Client: My target is the cell division protein BolA from Francisellaceae, and I have a 94-residue minibinder.

Target: MDSTTVADQIKTQILSKVEPQAIIEVIDETHKHVKHKSYTQGKYYFVLNINSQKLSTITKIQSHKQIFKAVEDLMPYIHALSIKIKPE

Starting design: GFEDAEDAVDFADENGLLPSGISKEFVKENMDLLMEAEVEPDPKNGEYVESYFAFDKKDPEKVLVIEVFEETGIVRVYLDDEGETHLIAEAKYQ

Structure prediction before any mutation:
Amino acid sequence: MDSTTVADQIKTQILSKVEPQAIIEVIDETHKHVKHKSYTQGKYYFVLNINSQKLSTITKIQSHKQIFKAVEDLMPYIHALSIKIKPE
Amino acid sequence: GFEDAEDAVDFADENGLLPSGISKEFVKENMDLLMEAEVEPDPKNGEYVESYFAFDKKDPEKVLVIEVFEETGIVRVYLDDEGETHLIAEAKYQ
């Protein structure tokens, strides 16, 4: 599965399972990490920018549990998911 | 900070910061990795905290958390189990 498809599914799963009013940007930064010891083709490094009041008002552990549960089936295609959450 | 959560786990393992029974090999086999860069600094010092998460593949209510305080170089390791968070270790990263 290519990175654009994985990124679209990450966004869709978070909107459907976690917070439908979130504003989500998924940025593929795999190119910055191709020399890392754990680099694997078909696994991507994503930056996830989320604007969500709901996710900003709970603890980071709880927000990341919700995000993980939403995208856990996509983890075979994810090397790293760097998440930034802001209220607005 | 670390490039990803795997590097954070490797550091913690090499420095004896992981809970008993959790090695880097255990994490790689049994856990899925996420990370977060804290974008709002600590009000006192403006210090960013990078957080690295390892979620149990079979029970996502169990999570290993590694926090890196970017300016002071402090690394803290927590184990959260069903909402009960336990400090495991703290060390200097630098």

How does it sit?

Consultant: Every structure and change in binding here comes from calculation, not experiment. Binder Met35 pairs its backbone with the target strand at Leu81 and Ile83. Binder Phe53 and Phe55 rest on the target helix spanning Lys60 to Phe68, while the binder's acidic N-terminus meets target His33, His36, Lys37, Ser38 and His79.

Client: What about D4H with V63Q? Asp4 hydrogen-bonds to target His79, and Val63 grazes target Ile61 and Lys65.

Consultant: The pair is predicted to be strongly deleterious. No reliable pose emerges, so neither mutation can be singled out.

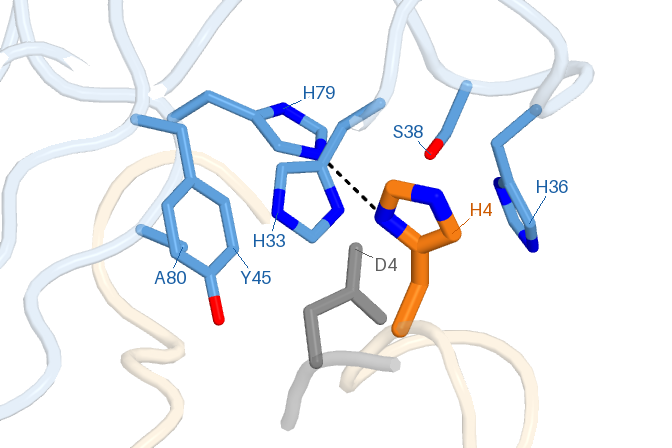
D4H near target His33, His36 and His79, with the old side chain gray, the new one orange and target residues blue. Here and below, any dashes link polar atoms that lie close in one sampled model; the text counts only contacts that most of the models share.

Client: And E3D with D56R? Glu3 contacts target His33, His36 and Tyr45; Asp56 only brushes target Phe68.

Consultant: This design scores far below the start. Asp3 hardly reaches the target, the pose shifts, and both salt bridges to target Lys37 disappear. Arg56 stays peripheral, so the shorter acid may be responsible.

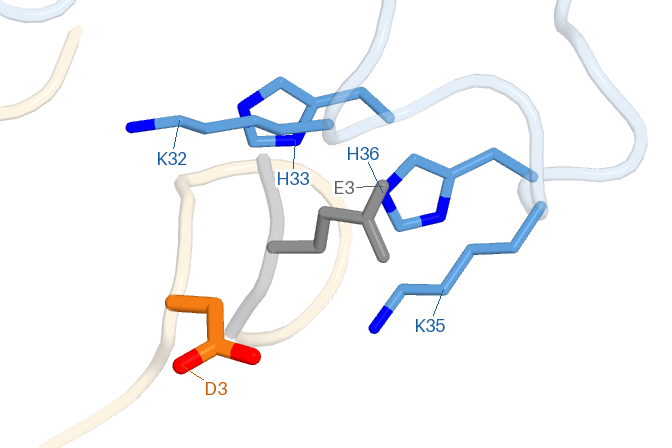
E3D beside target His33 and His36.

Client: Take M35L and E36S. Met35 pairs with the target strand, and Glu36 hydrogen-bonds to target His64.

Consultant: They are predicted to be neutral. Leu35 preserves the pairing, while Ser36 keeps the bond and adds one to target Ile83's backbone. Apparently both can fill the old roles.

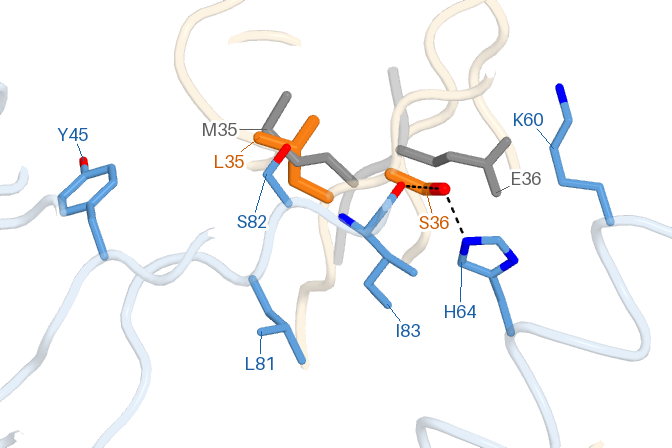
M35L and E36S with target His64, Leu81 and Ile83.

Client: What of A37G plus E67A? Ala37 lightly touches target Ser82 to Lys84, and Glu67 skims target Lys60.

Consultant: The calculation heavily disfavors them and finds no dependable pose. Such faint contacts don't explain that, though glycine may loosen the binder's pairing strand.

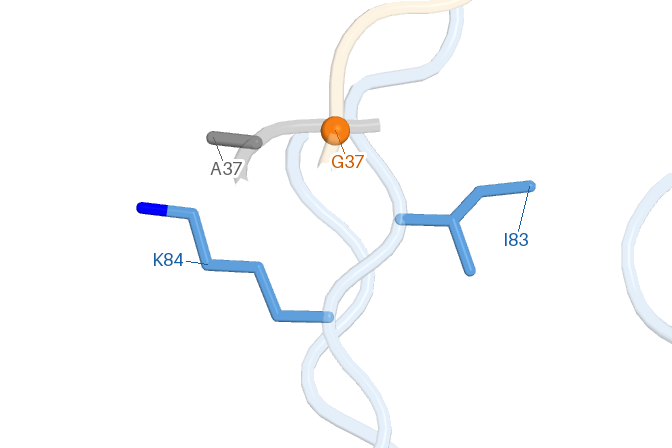
A37G near target Ile83 and Lys84.

Client: How about E6R and D7E? Glu6 hydrogen-bonds to target Ser38; Asp7 engages target His36 and Lys37.

Consultant: They are predicted to weaken binding. Arg6 bonds to target His79's backbone but approaches target Lys43, a likely repulsion. Glu7 loses the Lys37 salt bridge.

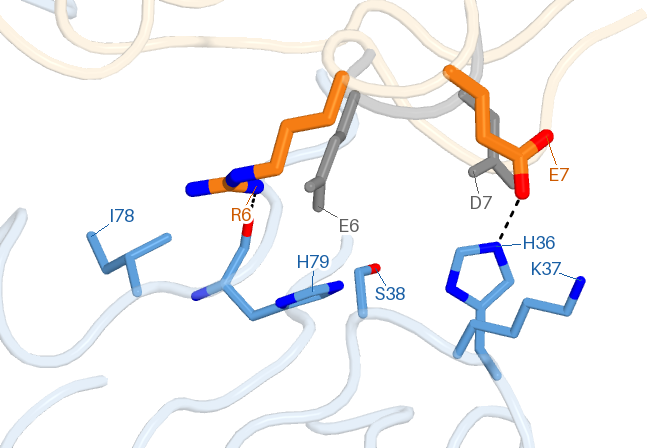
E6R and D7E among target His36, Lys37, Ser38 and His79.

Client: Consider F53H with D80E. Phe53 lies against target Lys60, Ile61 and His64; Asp80 touches target Ile61 and forms a salt bridge with Lys65.

Consultant: This is predicted to be very harmful, and no convincing pose remains. A polar ring may suit that helix face poorly, but the longer acid could also contribute.

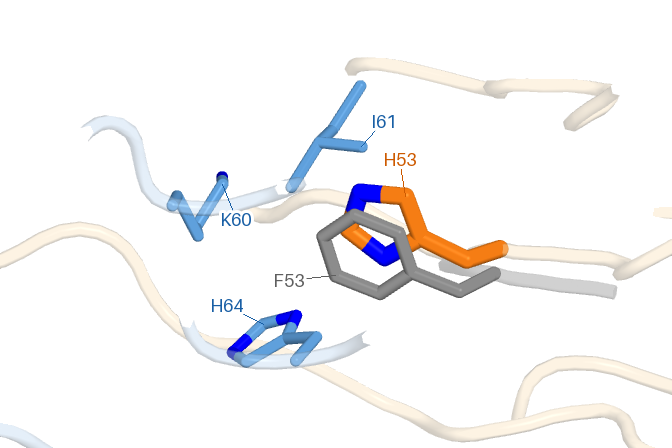
F53H against target Lys60, Ile61 and His64.

Client: Suppose E3D comes with S51L? Glu3 holds target His33, and Ser51 hydrogen-bonds to target Lys60.

Consultant: The design scores below the start. Leu51 touches Lys60 without bonding, and Asp3 loses His33. Both designs with Asp3 suffer, suggesting that glutamate's reach matters, though neither isolates it.

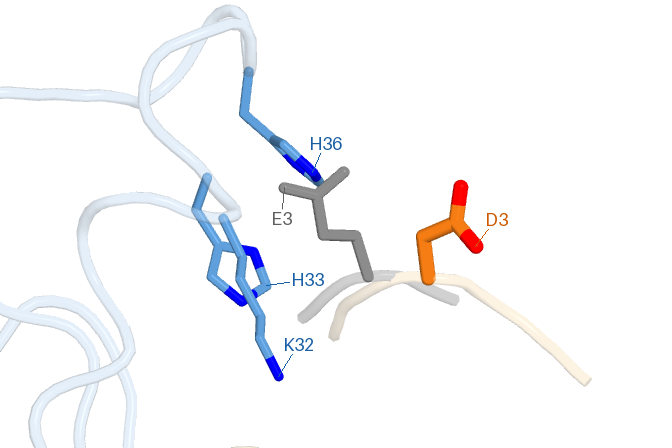
E3D near target Lys32, His33 and His36.

Client: What happens with M35V and P60V? Met35 makes the strand pairing, and Pro60 sits on target Phe68 and Lys69.

Consultant: The calculation disfavors them. Val60 keeps proline's contacts, but Val35 loses the pairing and the pose moves. Since leucine is tolerated, valine may be too short or branch too near the backbone.

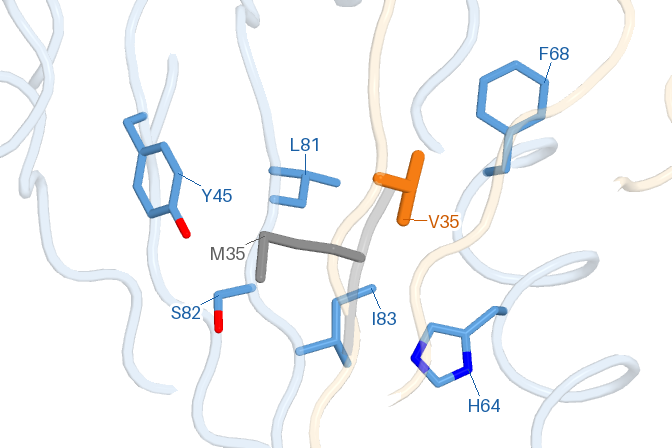
M35V with target His64, Leu81 and Ile83.

Client: And D7E with E38W? Asp7 contacts target His36 and Lys37, whereas Glu38 has no stable partner.

Consultant: That is predicted to be harmful. Trp38 finds no partner either. Glu7 keeps His36 but again misses Lys37, hinting that aspartate's length fits better.

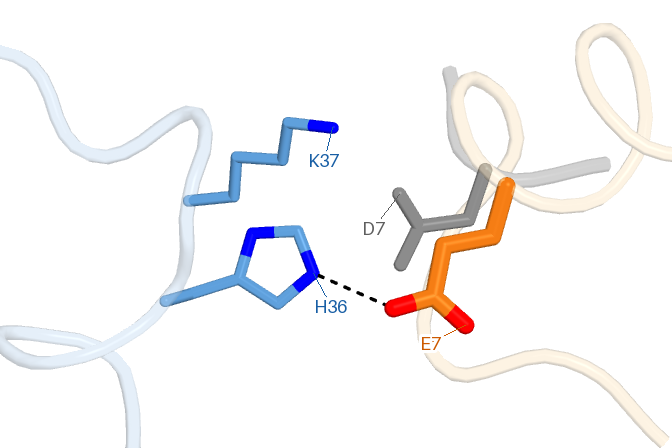
D7E beside target His36 and Lys37.

Client: How do D4R and G83D fare? Asp4 bonds to target His79, and Gly83 just brushes target Lys65.

Consultant: They are predicted to be deleterious. Asp83 makes no lasting contact. Arg4 switches to target His36 and Ser38, while binder Glu3 loses target His33 and Tyr45, so arginine may disturb its neighbor.

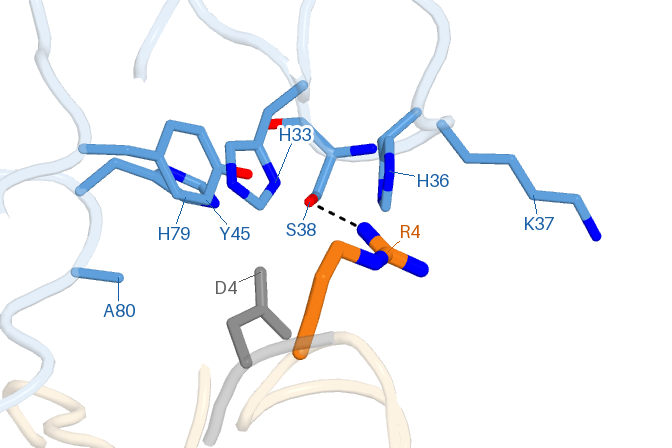
D4R among target His33, His36, Ser38 and His79.

Client: What about D32Y and E36R? Asp32 lies on target Phe68 and Met75, and Glu36 bonds to target His64.

Consultant: They are predicted to strengthen binding, and this design becomes the running best. Tyr32 covers the same hydrophobic residues, which probably suit a ring better than a charge. Arg36 takes over the backbone pairing with target Leu81 and Ile83, so the binder strand slips by one residue. Either change could supply the gain.

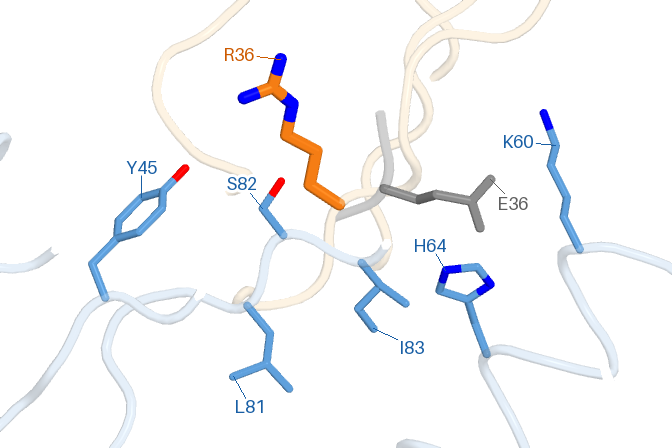
E36R with target His64, Leu81, Ser82 and Ile83.

Client: On that background, what of L34N and Y93R? Leu34 now touches target Met75 and Ile78 to Ala80 and pairs with Leu81. Tyr93 has no steady contact.

Consultant: The pair is predicted to be beneficial, and both mutations join the running best. Asn34 keeps the pairing and hydrogen-bonds to the backbone of target Met75 and Ile78, plausibly satisfying exposed polar groups. Binder Met35 gains target His64 and Met75. Arg93 stays off the interface.

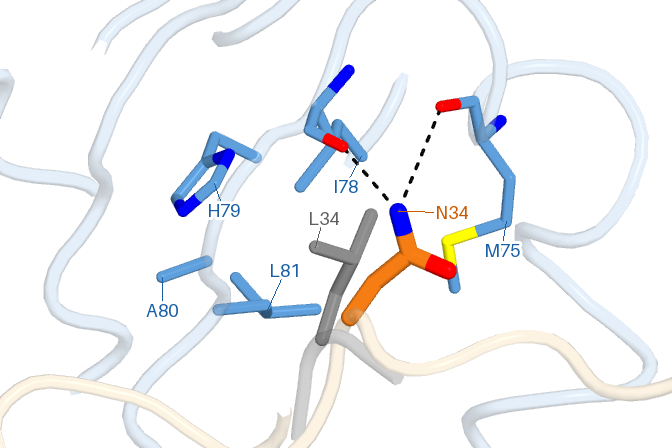
L34N beside target Met75, Ile78 and Leu81.

Client: And M35I with F55M? Met35 now nestles among target His64, Ile67, Phe68, Met75 and Leu81; Phe55 covers target His64, Lys65 and Phe68.

Consultant: This scores far below the running best. Ile35 misses Ile67 and Leu81, suggesting that the pocket needs a longer side chain. Met55 keeps its partners, although losing the ring may cost something too.

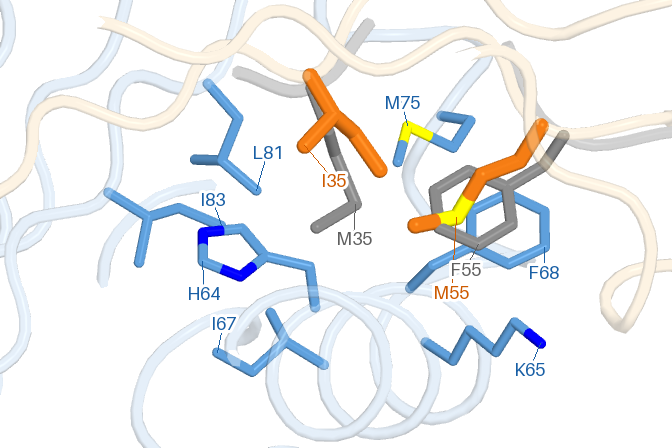
M35I and F55M with target His64, Ile67, Phe68 and Leu81.

Client: Take N34I and S51T. Asn34 bonds to the target backbone, and Ser51 to target Lys60.

Consultant: They are predicted to be harmless but no improvement, so neither is kept. Thr51 retains the hydroxyl and its bond. Ile34 trades hydrogen bonds for packing against target Phe68, Met75, Leu81 and Ile83, perhaps an even exchange.

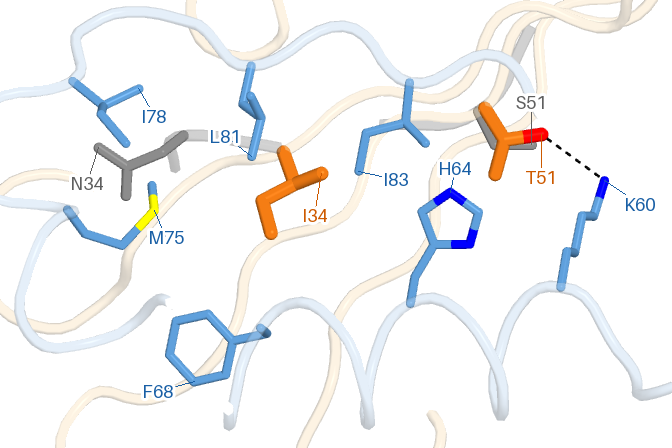
N34I and S51T with target Lys60, Phe68, Met75 and Leu81.

Client: How about P43E and E82D? Pro43 has no steady partner, and Glu82 grazes target Lys65.

Consultant: The design scores level with the running best, which stays. Both positions remain marginal to the interface, probably explaining the indifference.

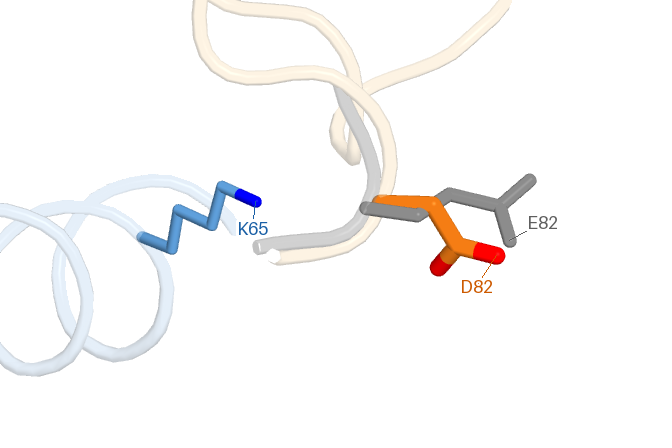
E82D near target Lys65.

Client: What of M35N with F55Y? Met35 fills the pocket, and Phe55 rests on the target helix.

Consultant: They are predicted to weaken binding greatly. Asn35 leaves the pocket, making only a backbone bond to target Ser82, and Tyr55 loses steady contact. Added polarity probably suits these largely hydrophobic sites badly.

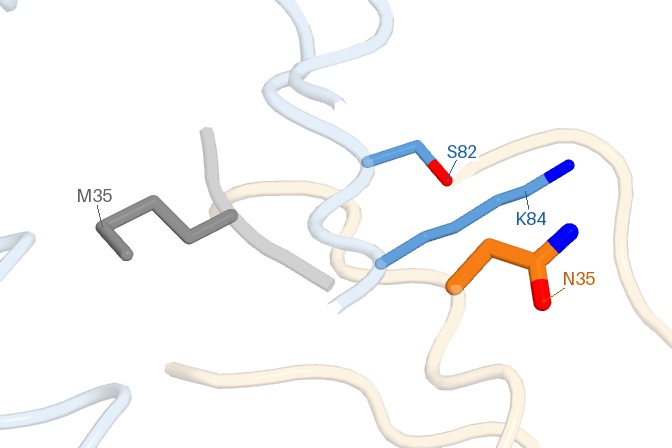
M35N near target Ser82 and Lys84, with the old binder laid onto the new pose.

Client: And N34I with R36I? Asn34 bonds to the target backbone, while Arg36 pairs with target Leu81 and Ile83.

Consultant: The calculation strongly disfavors this design. Ile34 touches target Phe68 and Leu81, and Ile36 turns toward target Lys60 and His64. Binder Met35 resumes pairing and loses pocket contacts. Since N34I is tolerated alongside S51T, R36I is the likelier cause, perhaps by undoing the strand's slip.

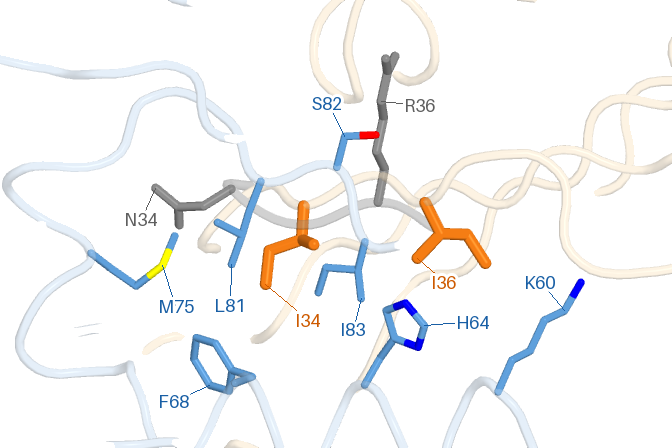
N34I and R36I with target Lys60, His64, Phe68 and Leu81.

Client: What about E38D and Y48M? Glu38 now touches target Ser82 to Lys84 and pairs with Ile83; Tyr48 has no stable contact.

Consultant: They are predicted to be helpful, giving a new running best. Asp38 keeps the pairing and adds a salt bridge to target Lys84. Met48 stays off the interface, so that bridge is the likelier explanation.

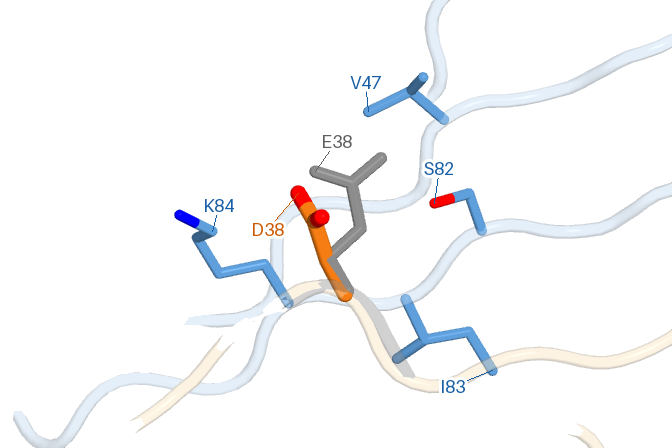
E38D beside target Ile83 and Lys84.

Client: Which design is best overall?

Consultant: That one, carrying D32Y, L34N, E36R, E38D, Y48M and Y93R. It scores far above the start, with a confidently predicted interface.

Final design: GFEDAEDAVDFADENGLLPSGISKEFVKENMYLNMRADVEPDPKNGEMVESYFAFDKKDPEKVLVIEVFEETGIVRVYLDDEGETHLIAEAKRQ

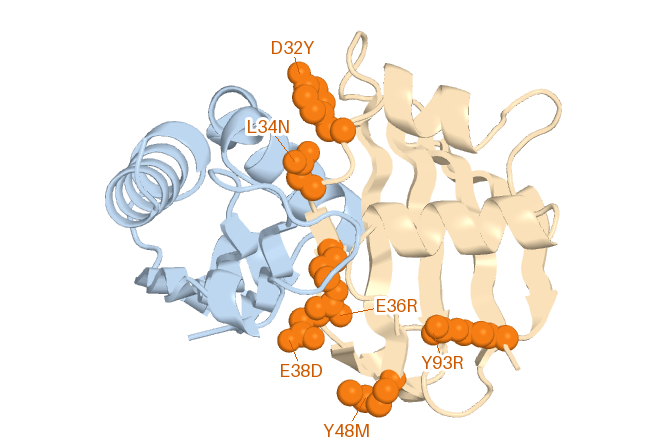
The final complex, target pale blue and binder pale orange, with side chains that differ from the start as orange spheres.

Client: So what does this target want?

Consultant: The predictions favor backbone pairing from binder positions 34, 36 and 38 to target Leu81 and Ile83, with Arg36 in the middle and Asp38 reaching target Lys84. That alignment places binder Met35's long, nonpolar side chain in the pocket by target Ile67 and Leu81. Position 34 accepts asparagine or isoleucine.

They also favor aromatic Tyr32, Phe53 and Phe55 over the target's helical surface, a small hydroxyl at binder position 51 for target Lys60, and the original acids at binder positions 3, 4, 6 and 7 facing the target's histidine- and lysine-rich loop.

Since mutations come in pairs, individual blame is an inference. Still, the predictions argue against changing those acids' length or charge, putting β-branched or polar residues at 35, using isoleucine at 36 or glycine at 37, and replacing either phenylalanine.